# Designing a minibinder for dimethylmenaquinone methyltransferase

The target was dimethylmenaquinone methyltransferase from Halobacteria.

Target sequence: MDSEVIETFRTVDSSIVSDALDQYGIDGVATEIGAVDPSQKAVGRVHTLRFEPVSEPGSKTNFPYALLEELRADRVLAIDGVGPELSCWGGNACVLAERAGVEGVVVDGGYRDVPDIRSGSFPVFGRAPTPKTGQRRLTVEEVGGTIDIGGVAVSADDVIVADGTGVVVVPAERASEIAATVAEIRSEESTIEEKIDAGATVADLEDDDHEF

Starting binder: SELVEEFLELLEAYIKGEIDKEEFKERIREFAKEVREGGLFSELGEVLEEFAEKYPDKAQDLFEVFEEVAEENEEFGEVIREAFLFALFMMIF

The predicted pose of the binder on its target:
């Protein structure tokens, strides 16, 4: 995927990306996944993780060393398989992920250390806060596979655009054409803003066939 | 491993002021090559996690030096980012 495609998505909000997906009949809006801090934004190619329960509670989990080669520091990490009651992400994870160059995290599941997350700059998106750790309860099922985030299928290299409004997923194979549509919508909105700043009326804007 | 123990001693020497920043930078550049050749990323990640837990008030200063060296030395940059990724997964697993 071309770096210009990713940069285009960085220039817009999740609402514009959702509008672009609608033109193609793509349902990419994750439900019930939101920003821990509404000012947080994360945009990037996705790397996926799926957890599963350990076979016995309290069991040691094996770290799959192959994960190191498959993970990319410049990605958004997307995590599934956590379940509704467990946290897989907290304040210390934010520090380490930021130092590793990870762009942000999206969890279909729990997170914790909310005050620490909100006081930092690392973007965290998730389903709900919970103090109950997934550590020693969860193990890795798969890395780089297709997962479910808020009802949306997410594969490695898909693009996530996440902000205070929500989380939107763009299929990797459609990302270039979606980015072109996103750029057109952004351009139309800039034109409307310029006309409003110059004193345009609603009637003036309707003549230009713009969306409001 | 002996290499990983030497690295922990190096980190501690720096935060105690026993070596200056320039000597520290040179030593970690040399160390990064050995870590990459030996496949010791997991052990390095464990040391970084242990250090951050033991010295939370010093960890940010240390990580800033790592960023300075990473900017000048691509091999170190790759090593340290992979070590942080390992430490991340040790924590969340």

All structures here were computed, so every effect on binding is a prediction rather than a measurement.

## Trial 1: Glu67 to aspartate

The first trial put aspartate in place of the binder's Glu67, a fourth-helix residue that formed a salt bridge with the target's Arg99. Introducing it brought a large improvement in predicted binding over the starting design.

Asp67 kept the salt bridge and also packed against Arg99. Its shorter side chain may have held the same negative charge in a snugger arrangement. The mutation was carried forward.

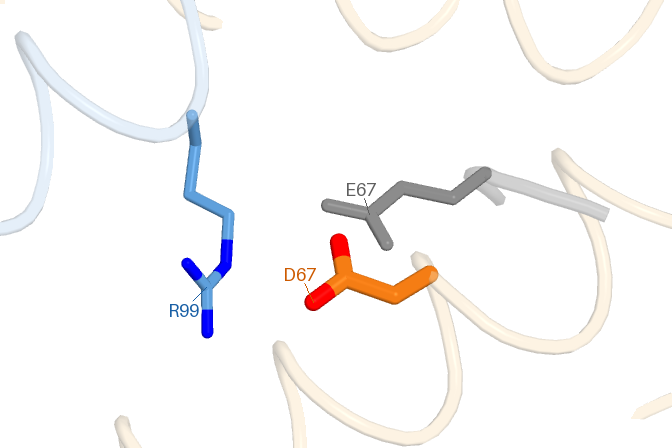
Aspartate in place of Glu67 beside Arg99, with the old side chain in gray, the new one in orange and target residues in blue. These views use one predicted model apiece and draw its polar contacts as dashes; a bond that most other predictions lack is treated as absent in the text.

## Trial 2: Phe84 to tryptophan

Next came tryptophan in place of Phe84, which lay in the binder's fifth helix against the target's Leu96, Arg99 and Ala100. This rendered the binder much less potent in the prediction than the best design so far.

The complex could not be modelled with confidence, leaving no new contacts to interpret. The larger ring may have fitted this helical surface less well. Phe84 stayed.

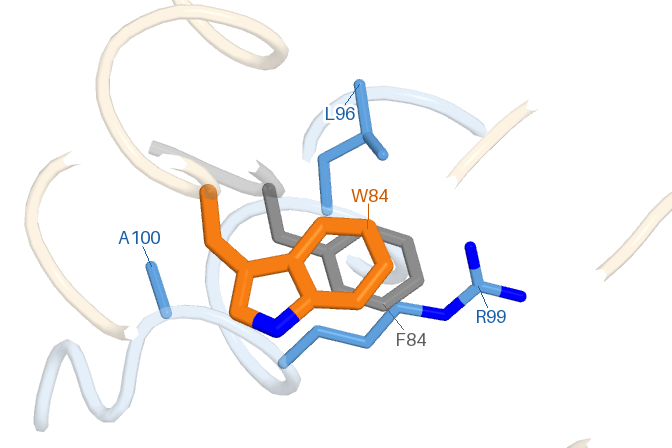
Tryptophan in place of Phe84, with the target's Leu96, Arg99 and Ala100.

## Trial 3: Phe89 to isoleucine, Phe93 to leucine

This trial paired isoleucine in place of Phe89 with leucine in place of Phe93, at the binder's tip. Phe89 had touched the target's Phe63, Leu67, Leu71 and Leu77, and Phe93 its Leu49, Phe51, Phe63, Pro64 and Val140. The variant was predicted to bind far more tightly than the best design so far.

Ile89 met the target's Phe63, Pro64, Leu67 and Leu68, while Leu93 rested on Thr61 and Pro64. The binder's Arg81 also gained hydrogen bonds to the target backbone at Arg72 and Ala100. Smaller hydrophobic side chains may have let the fifth helix settle better. Both mutations were kept.

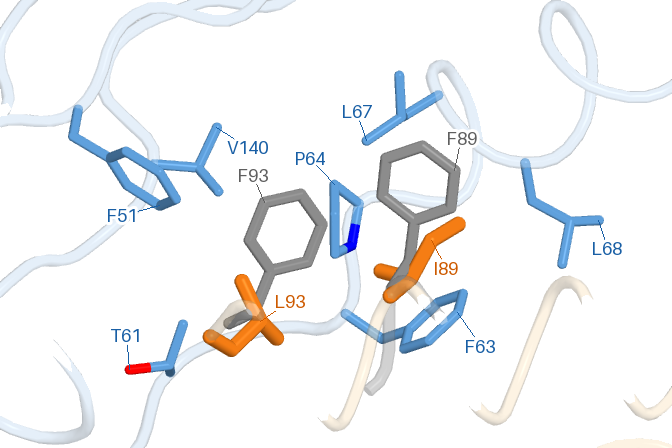
Isoleucine in place of Phe89 and leucine in place of Phe93, near the target's Phe51, Thr61, Phe63, Pro64, Leu67 and Leu68.

## Trial 4: Phe86 to leucine

Leucine went in place of the binder's Phe86, whose ring lay against the target's Phe63, Tyr65 and Leu68. The modelled interaction lost a great deal of strength against the best design so far.

Of those partners, Leu86 reached only Phe63, and new contacts elsewhere did not compensate. A broad aromatic ring was probably needed to span this patch, and Phe86 remained.

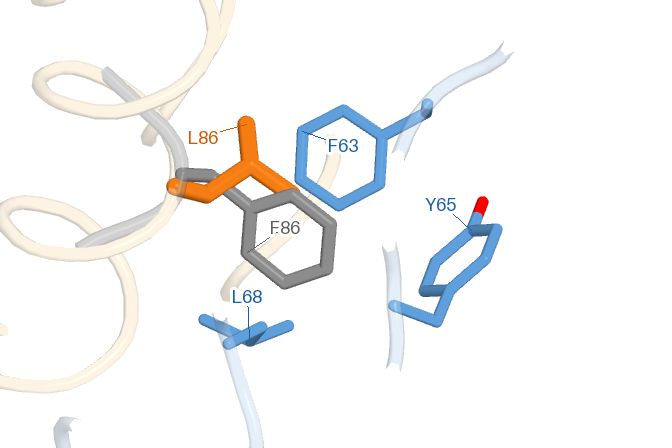
Leucine in place of Phe86, with the target's Phe63, Tyr65 and Leu68.

## Trial 5: Glu53 to threonine, Phe84 to aspartate

Here the binder had threonine in place of Glu53, which only grazed the target's Asn92, and aspartate in place of Phe84, which covered Leu96, Arg99 and Ala100. Together they brought a steep decline in predicted binding.

Thr53 stayed peripheral. Asp84 formed a salt bridge with Arg99 but left Leu96, and the binder's Leu93 lost its hold on Thr61 and Pro64. A charge pair may have been a poor trade for hydrophobic cover, though neither mutation was tested alone. Both were dropped.

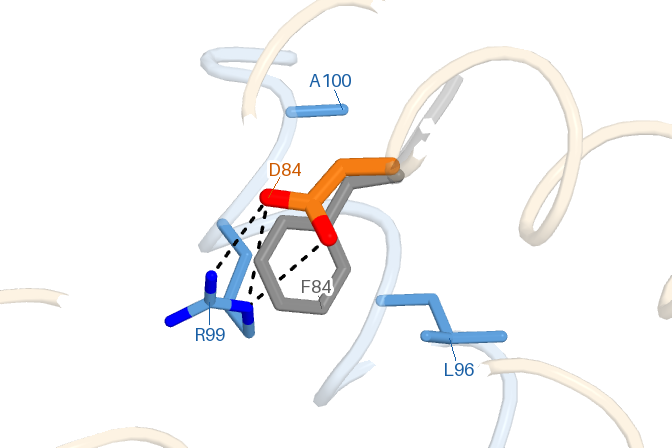
Aspartate in place of Phe84, with the target's Leu96, Arg99 and Ala100.

## Trial 6: Phe63 to leucine, Leu85 to aspartate

Leucine in place of the binder's Phe63 came with aspartate in place of Leu85. The former residue had reached from the fourth helix to the target's Val95 and Arg99, and the latter had touched Leu71, Arg72 and Ala100. The pair rendered the binder far less potent, according to the prediction.

No reliable binding arrangement emerged. Pressing a short, charged side chain against a largely nonpolar surface could be costly, but losing the ring at 63 may also have mattered. Neither mutation was kept.

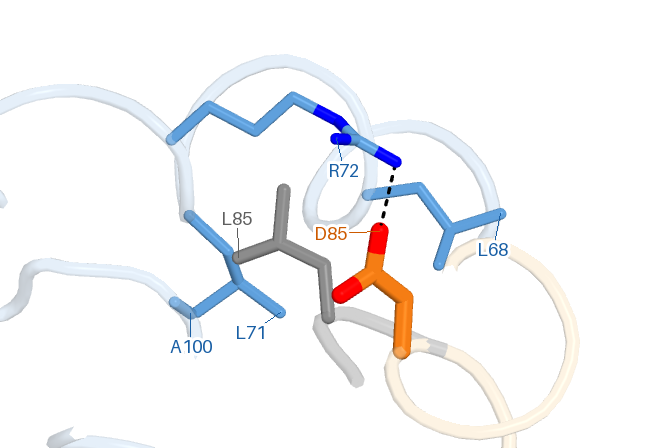
Aspartate in place of Leu85, with the target's Leu68, Leu71, Arg72 and Ala100.

## Trial 7: Phe63 to leucine, Leu93 to valine

Leucine in place of the binder's Phe63, the partner of Val95 and Arg99, was now joined by valine in place of Leu93, which rested on the target's Thr61 and Pro64. The variant was expected to bind more loosely than the best design so far.

Leu63 held Arg99 but lost Val95. Val93 kept Pro64 and exchanged Thr61 for Phe51 and Val140. Either shorter reach could have been responsible, and both mutations were discarded.

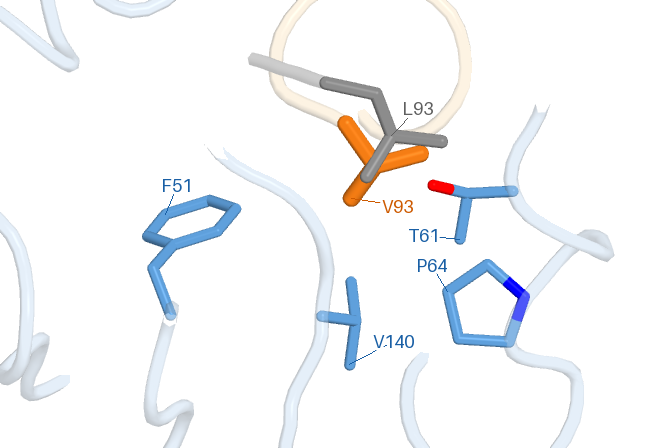
Valine in place of Leu93, with the target's Phe51, Thr61, Pro64 and Val140.

## Trial 8: Phe63 to leucine, Leu88 to phenylalanine

This time leucine in place of the binder's Phe63, beside Val95 and Arg99, accompanied phenylalanine in place of Leu88, which nestled among the target's Trp89, Ala93, Leu96 and Ala97. The computed interaction lost considerable strength against the best design so far.

Leu63 again missed Val95. Phe88 reached Leu71 and Leu77 but gave up Ala93. Its rigid ring may have crowded a pocket suited to leucine, although the paired mutation left that uncertain. Neither was carried forward.

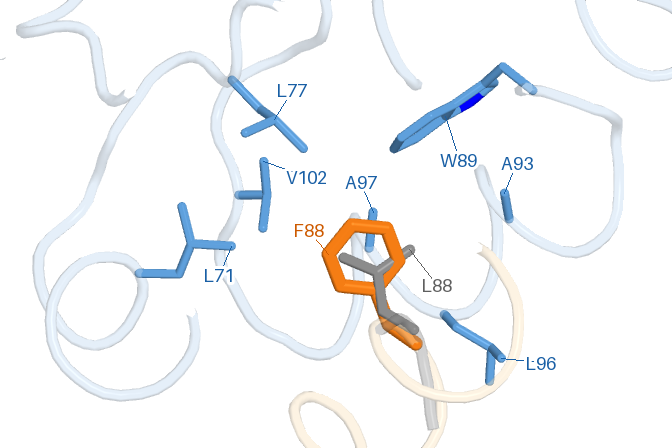
Phenylalanine in place of Leu88, among the target's Leu71, Leu77, Trp89, Ala93, Leu96 and Ala97.

## Trial 9: Phe84 to valine, Ile92 to valine

The binder received valine in place of Phe84, over the target's Leu96, Arg99 and Ala100, and valine in place of Ile92, against Trp89. What followed was a large decline in predicted binding.

Both valines kept those partners, and Val92 added the target's Phe51, so the contacts did not explain the loss. Smaller side chains may have covered the same neighbors less fully. Both mutations were set aside.

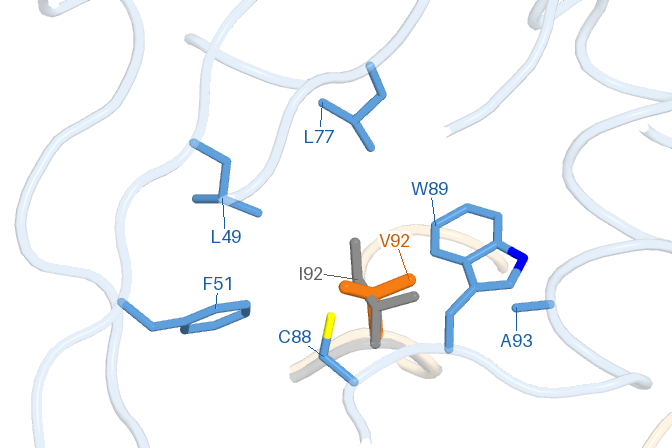
Valine in place of Ile92, near the target's Phe51 and Trp89.

## Trial 10: Leu85 to lysine

This trial put lysine in place of the binder's Leu85, which touched the target's Leu71, Arg72 and Ala100. It left the binder neither more nor less potent in the prediction, or nearly so.

Lys85 packed against Leu68, Leu71 and Ala100 and hydrogen-bonded to the backbone of Leu71. Its long hydrocarbon stem probably stood in for leucine. However, the binder's Arg81 lost its hydrogen bonds to the target backbone and Phe86 lost Tyr65, perhaps cancelling any benefit. Leu85 stayed.

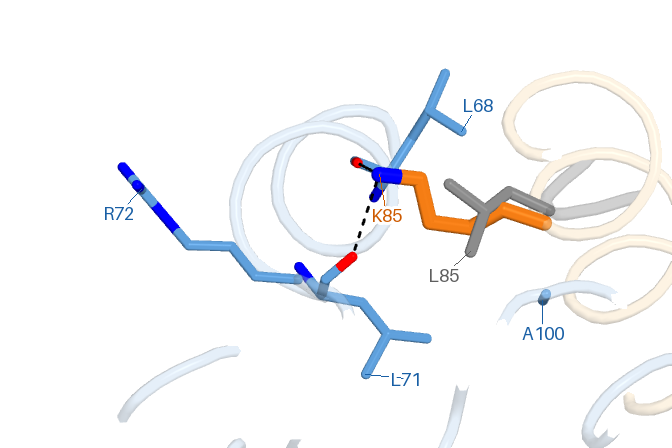
Lysine in place of Leu85, with the target's Leu68, Leu71, Arg72 and Ala100.

## Trial 11: Asp67 to phenylalanine, Arg81 to leucine

The binder's mutations here were phenylalanine in place of Asp67 and leucine in place of Arg81. Asp67 had paired with the target's Arg99, while Arg81 had formed a salt bridge with Asp74, touched Ala100 and hydrogen-bonded to the backbone of Arg72 and Ala100. The variant was predicted to bind far more loosely than the best design so far.

Phe67 merely leaned on Arg99, and Leu81 on Ala100. The binder's Glu64 took up a salt bridge with Arg99, but that apparently could not replace the lost polar network. Both charged residues were retained.

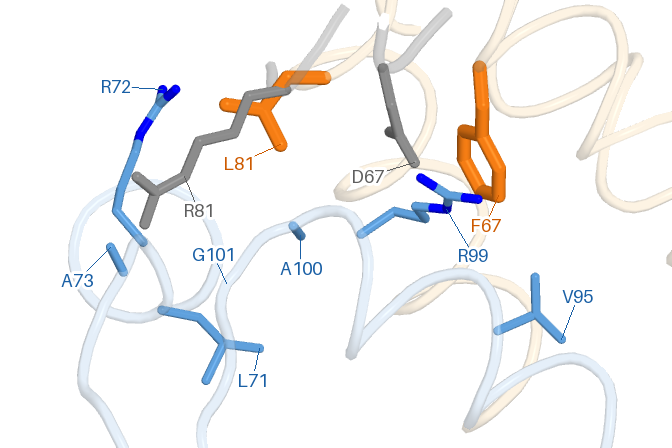
Phenylalanine in place of Asp67 and leucine in place of Arg81, near the target's Arg72, Arg99 and Ala100.

## Trial 12: Ala52 to isoleucine, Phe86 to tyrosine

Isoleucine in place of Ala52 was combined with tyrosine in place of Phe86. Ala52, in the binder's third helix, had only brushed the target's Asn92 and Leu96, while Phe86 spanned its Phe63, Tyr65 and Leu68. The modelled interaction gained strength over the best design so far.

Ile52 now packed against Leu96, Tyr86 preserved the ring's contacts, and the binder's Leu85 picked up Leu68. Filling the space beside Leu96 was a plausible explanation, though tyrosine may have contributed too. Both mutations were carried forward.

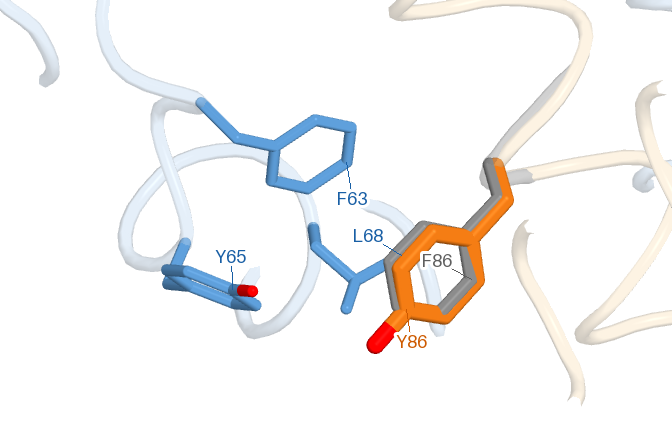
Tyrosine in place of Phe86, with the target's Phe63, Tyr65 and Leu68.

## Trial 13: Phe63 to tyrosine

Tyrosine went in place of the binder's Phe63, which lay against the target's Val95 and Arg99. Introducing it brought a decline in predicted binding.

Tyr63 touched the same residues, so the contacts offered no clear explanation. The added hydroxyl may have been awkward to accommodate without a hydrogen-bond partner. Phenylalanine stayed.

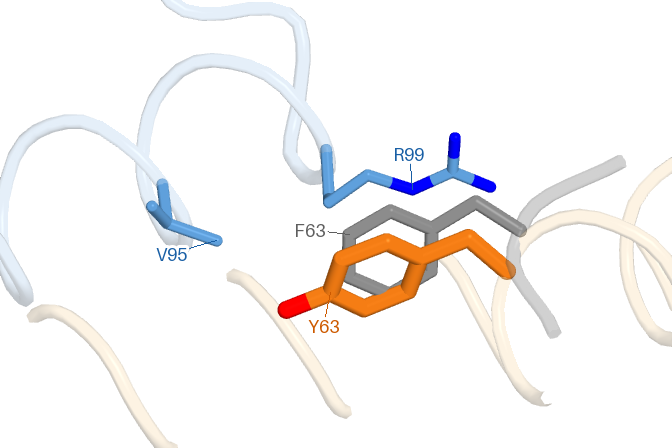
Tyrosine in place of the binder's Phe63, with the target's Val95 and Arg99.

## Trial 14: Phe84 to tryptophan, Leu88 to methionine

This trial put tryptophan in place of the binder's Phe84, over the target's Leu96, Arg99 and Ala100, and methionine in place of Leu88, among Trp89, Ala93, Leu96 and Ala97. The mutations rendered the binder much less potent in the model.

Trp84 kept its neighbors, while Met88 lost Ala93. Tryptophan alone had already fared badly in an earlier design, so it may have been enough to cause the loss, leaving methionine's effect unclear. Neither was kept.

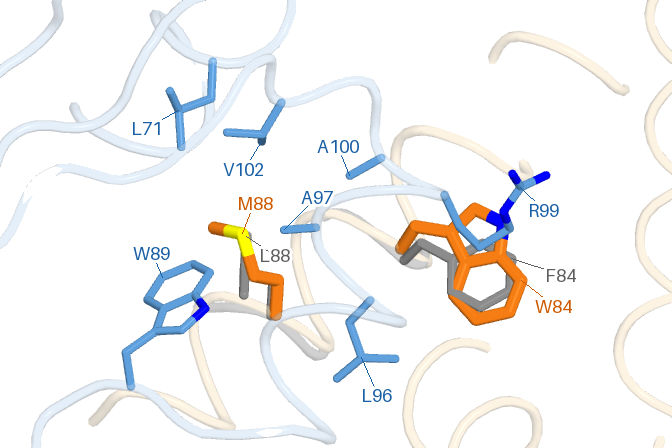
Tryptophan in place of Phe84 and methionine in place of Leu88, near the target's Trp89, Leu96, Ala97, Arg99 and Ala100.

## Trial 15: Tyr86 to tryptophan, Ile89 to leucine

Next came tryptophan in place of the binder's Tyr86 and leucine in place of Ile89. Both old residues touched the target's Phe63 and Leu68, with Tyr86 also reaching Tyr65, and Ile89 reaching Pro64 and Leu67. Predicted binding was roughly on par with the best design so far.

Trp86 kept the same partners, and Leu89 lost only Pro64. The patch seemed to accept a larger ring and a differently branched chain, at least together. The design was left unchanged.

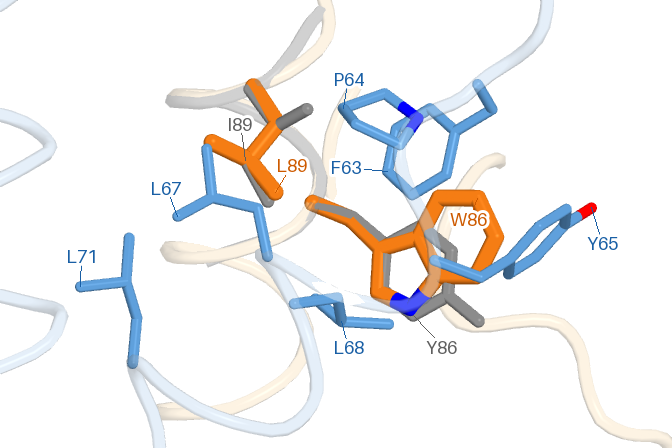
Tryptophan in place of Tyr86 and leucine in place of Ile89, with the target's Phe63, Pro64, Tyr65, Leu67 and Leu68.

## Trial 16: Phe84 to methionine, Leu85 to serine

Methionine in place of the binder's Phe84 came with serine in place of Leu85. Phe84 had covered the target's Leu96, Arg99 and Ala100, and Leu85 its Leu68, Leu71, Arg72 and Ala100. The computed interaction lost strength against the best design so far.

Met84 kept the ring's partners, but Ser85 made only glancing contact. Serine was probably too short to fill the site, although methionine could have shared the blame. A new backbone hydrogen bond between the binder's Leu93 and the target's Arg136 did not make up the difference, and both mutations were dropped.

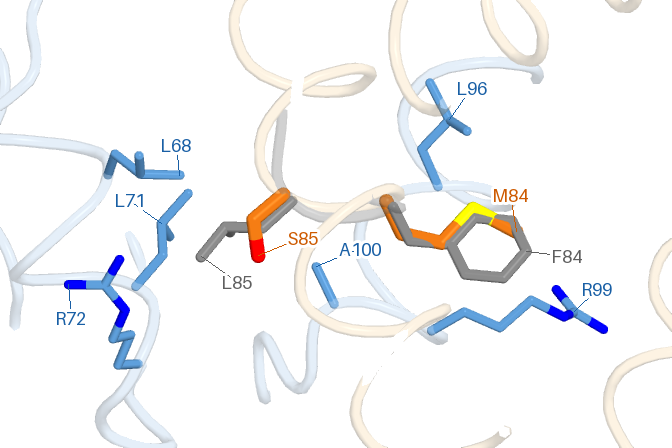
Methionine in place of Phe84 and serine in place of Leu85, near the target's Leu68, Leu71, Arg72, Leu96, Arg99 and Ala100.

## Trial 17: Leu93 to phenylalanine

Phenylalanine in place of the binder's Leu93, which rested on the target's Thr61 and Pro64, restored the starting residue. The result was a decline in predicted binding.

Phe93 kept Pro64 but traded Thr61 for Phe51 and Val140, as valine had. Since one was larger than leucine and the other smaller, shape or placement probably mattered more than bulk. Leu93 remained.

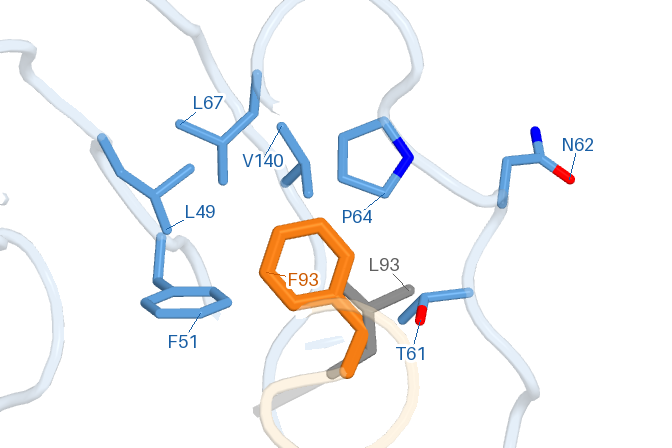
Phenylalanine in place of Leu93, with the target's Phe51, Thr61, Pro64 and Val140.

## The final design

The best design overall came from trial 12 and carried Ile52, Asp67, Tyr86, Ile89 and Leu93. Its interface was modelled with confidence, and it was predicted to bind far better than the starting design.

Final binder: SELVEEFLELLEAYIKGEIDKEEFKERIREFAKEVREGGLFSELGEVLEEFIEKYPDKAQDLFEVFDEVAEENEEFGEVIREAFLYALIMMIL

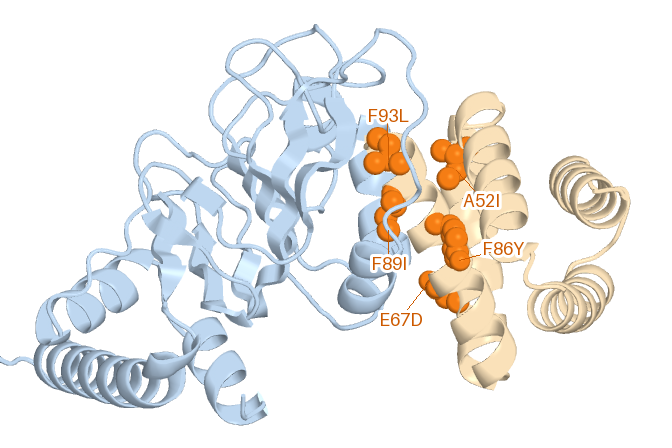
The final complex, with the target in pale blue, the binder in pale orange and side chains that differ from the start as orange spheres.

## What this target wants from a binder

The predictions favored a well-fitted hydrophobic face, carried mainly by the binder's fifth helix. Around the target's Leu96, that meant Phe84 and Leu88, supported by Ile52 from the third helix. Over the target's Phe63, Tyr65 and Leu68, they favored an aromatic ring at binder position 86, with isoleucine or perhaps leucine nearby at 89. Position 85 seemed to need a long nonpolar stretch, as in leucine or lysine, and 93 did best as leucine. The binder's Met91 and Ile92 added packing, though neither was varied alone.

Around that face, the predictions favored the binder's Asp67 paired with the target's Arg99, its Phe63 against Val95 and Arg99, and its Arg81 engaging Asp74 and the nearby target backbone.

They argued against tryptophan at binder position 84, leucine at 86, tyrosine at 63 and phenylalanine at 93. Less certainly, because the mutations came in pairs, they discouraged other replacements for Phe84 or Leu88, short polar residues at 85, and exchanging the charges at 67 and 81 for hydrophobic side chains.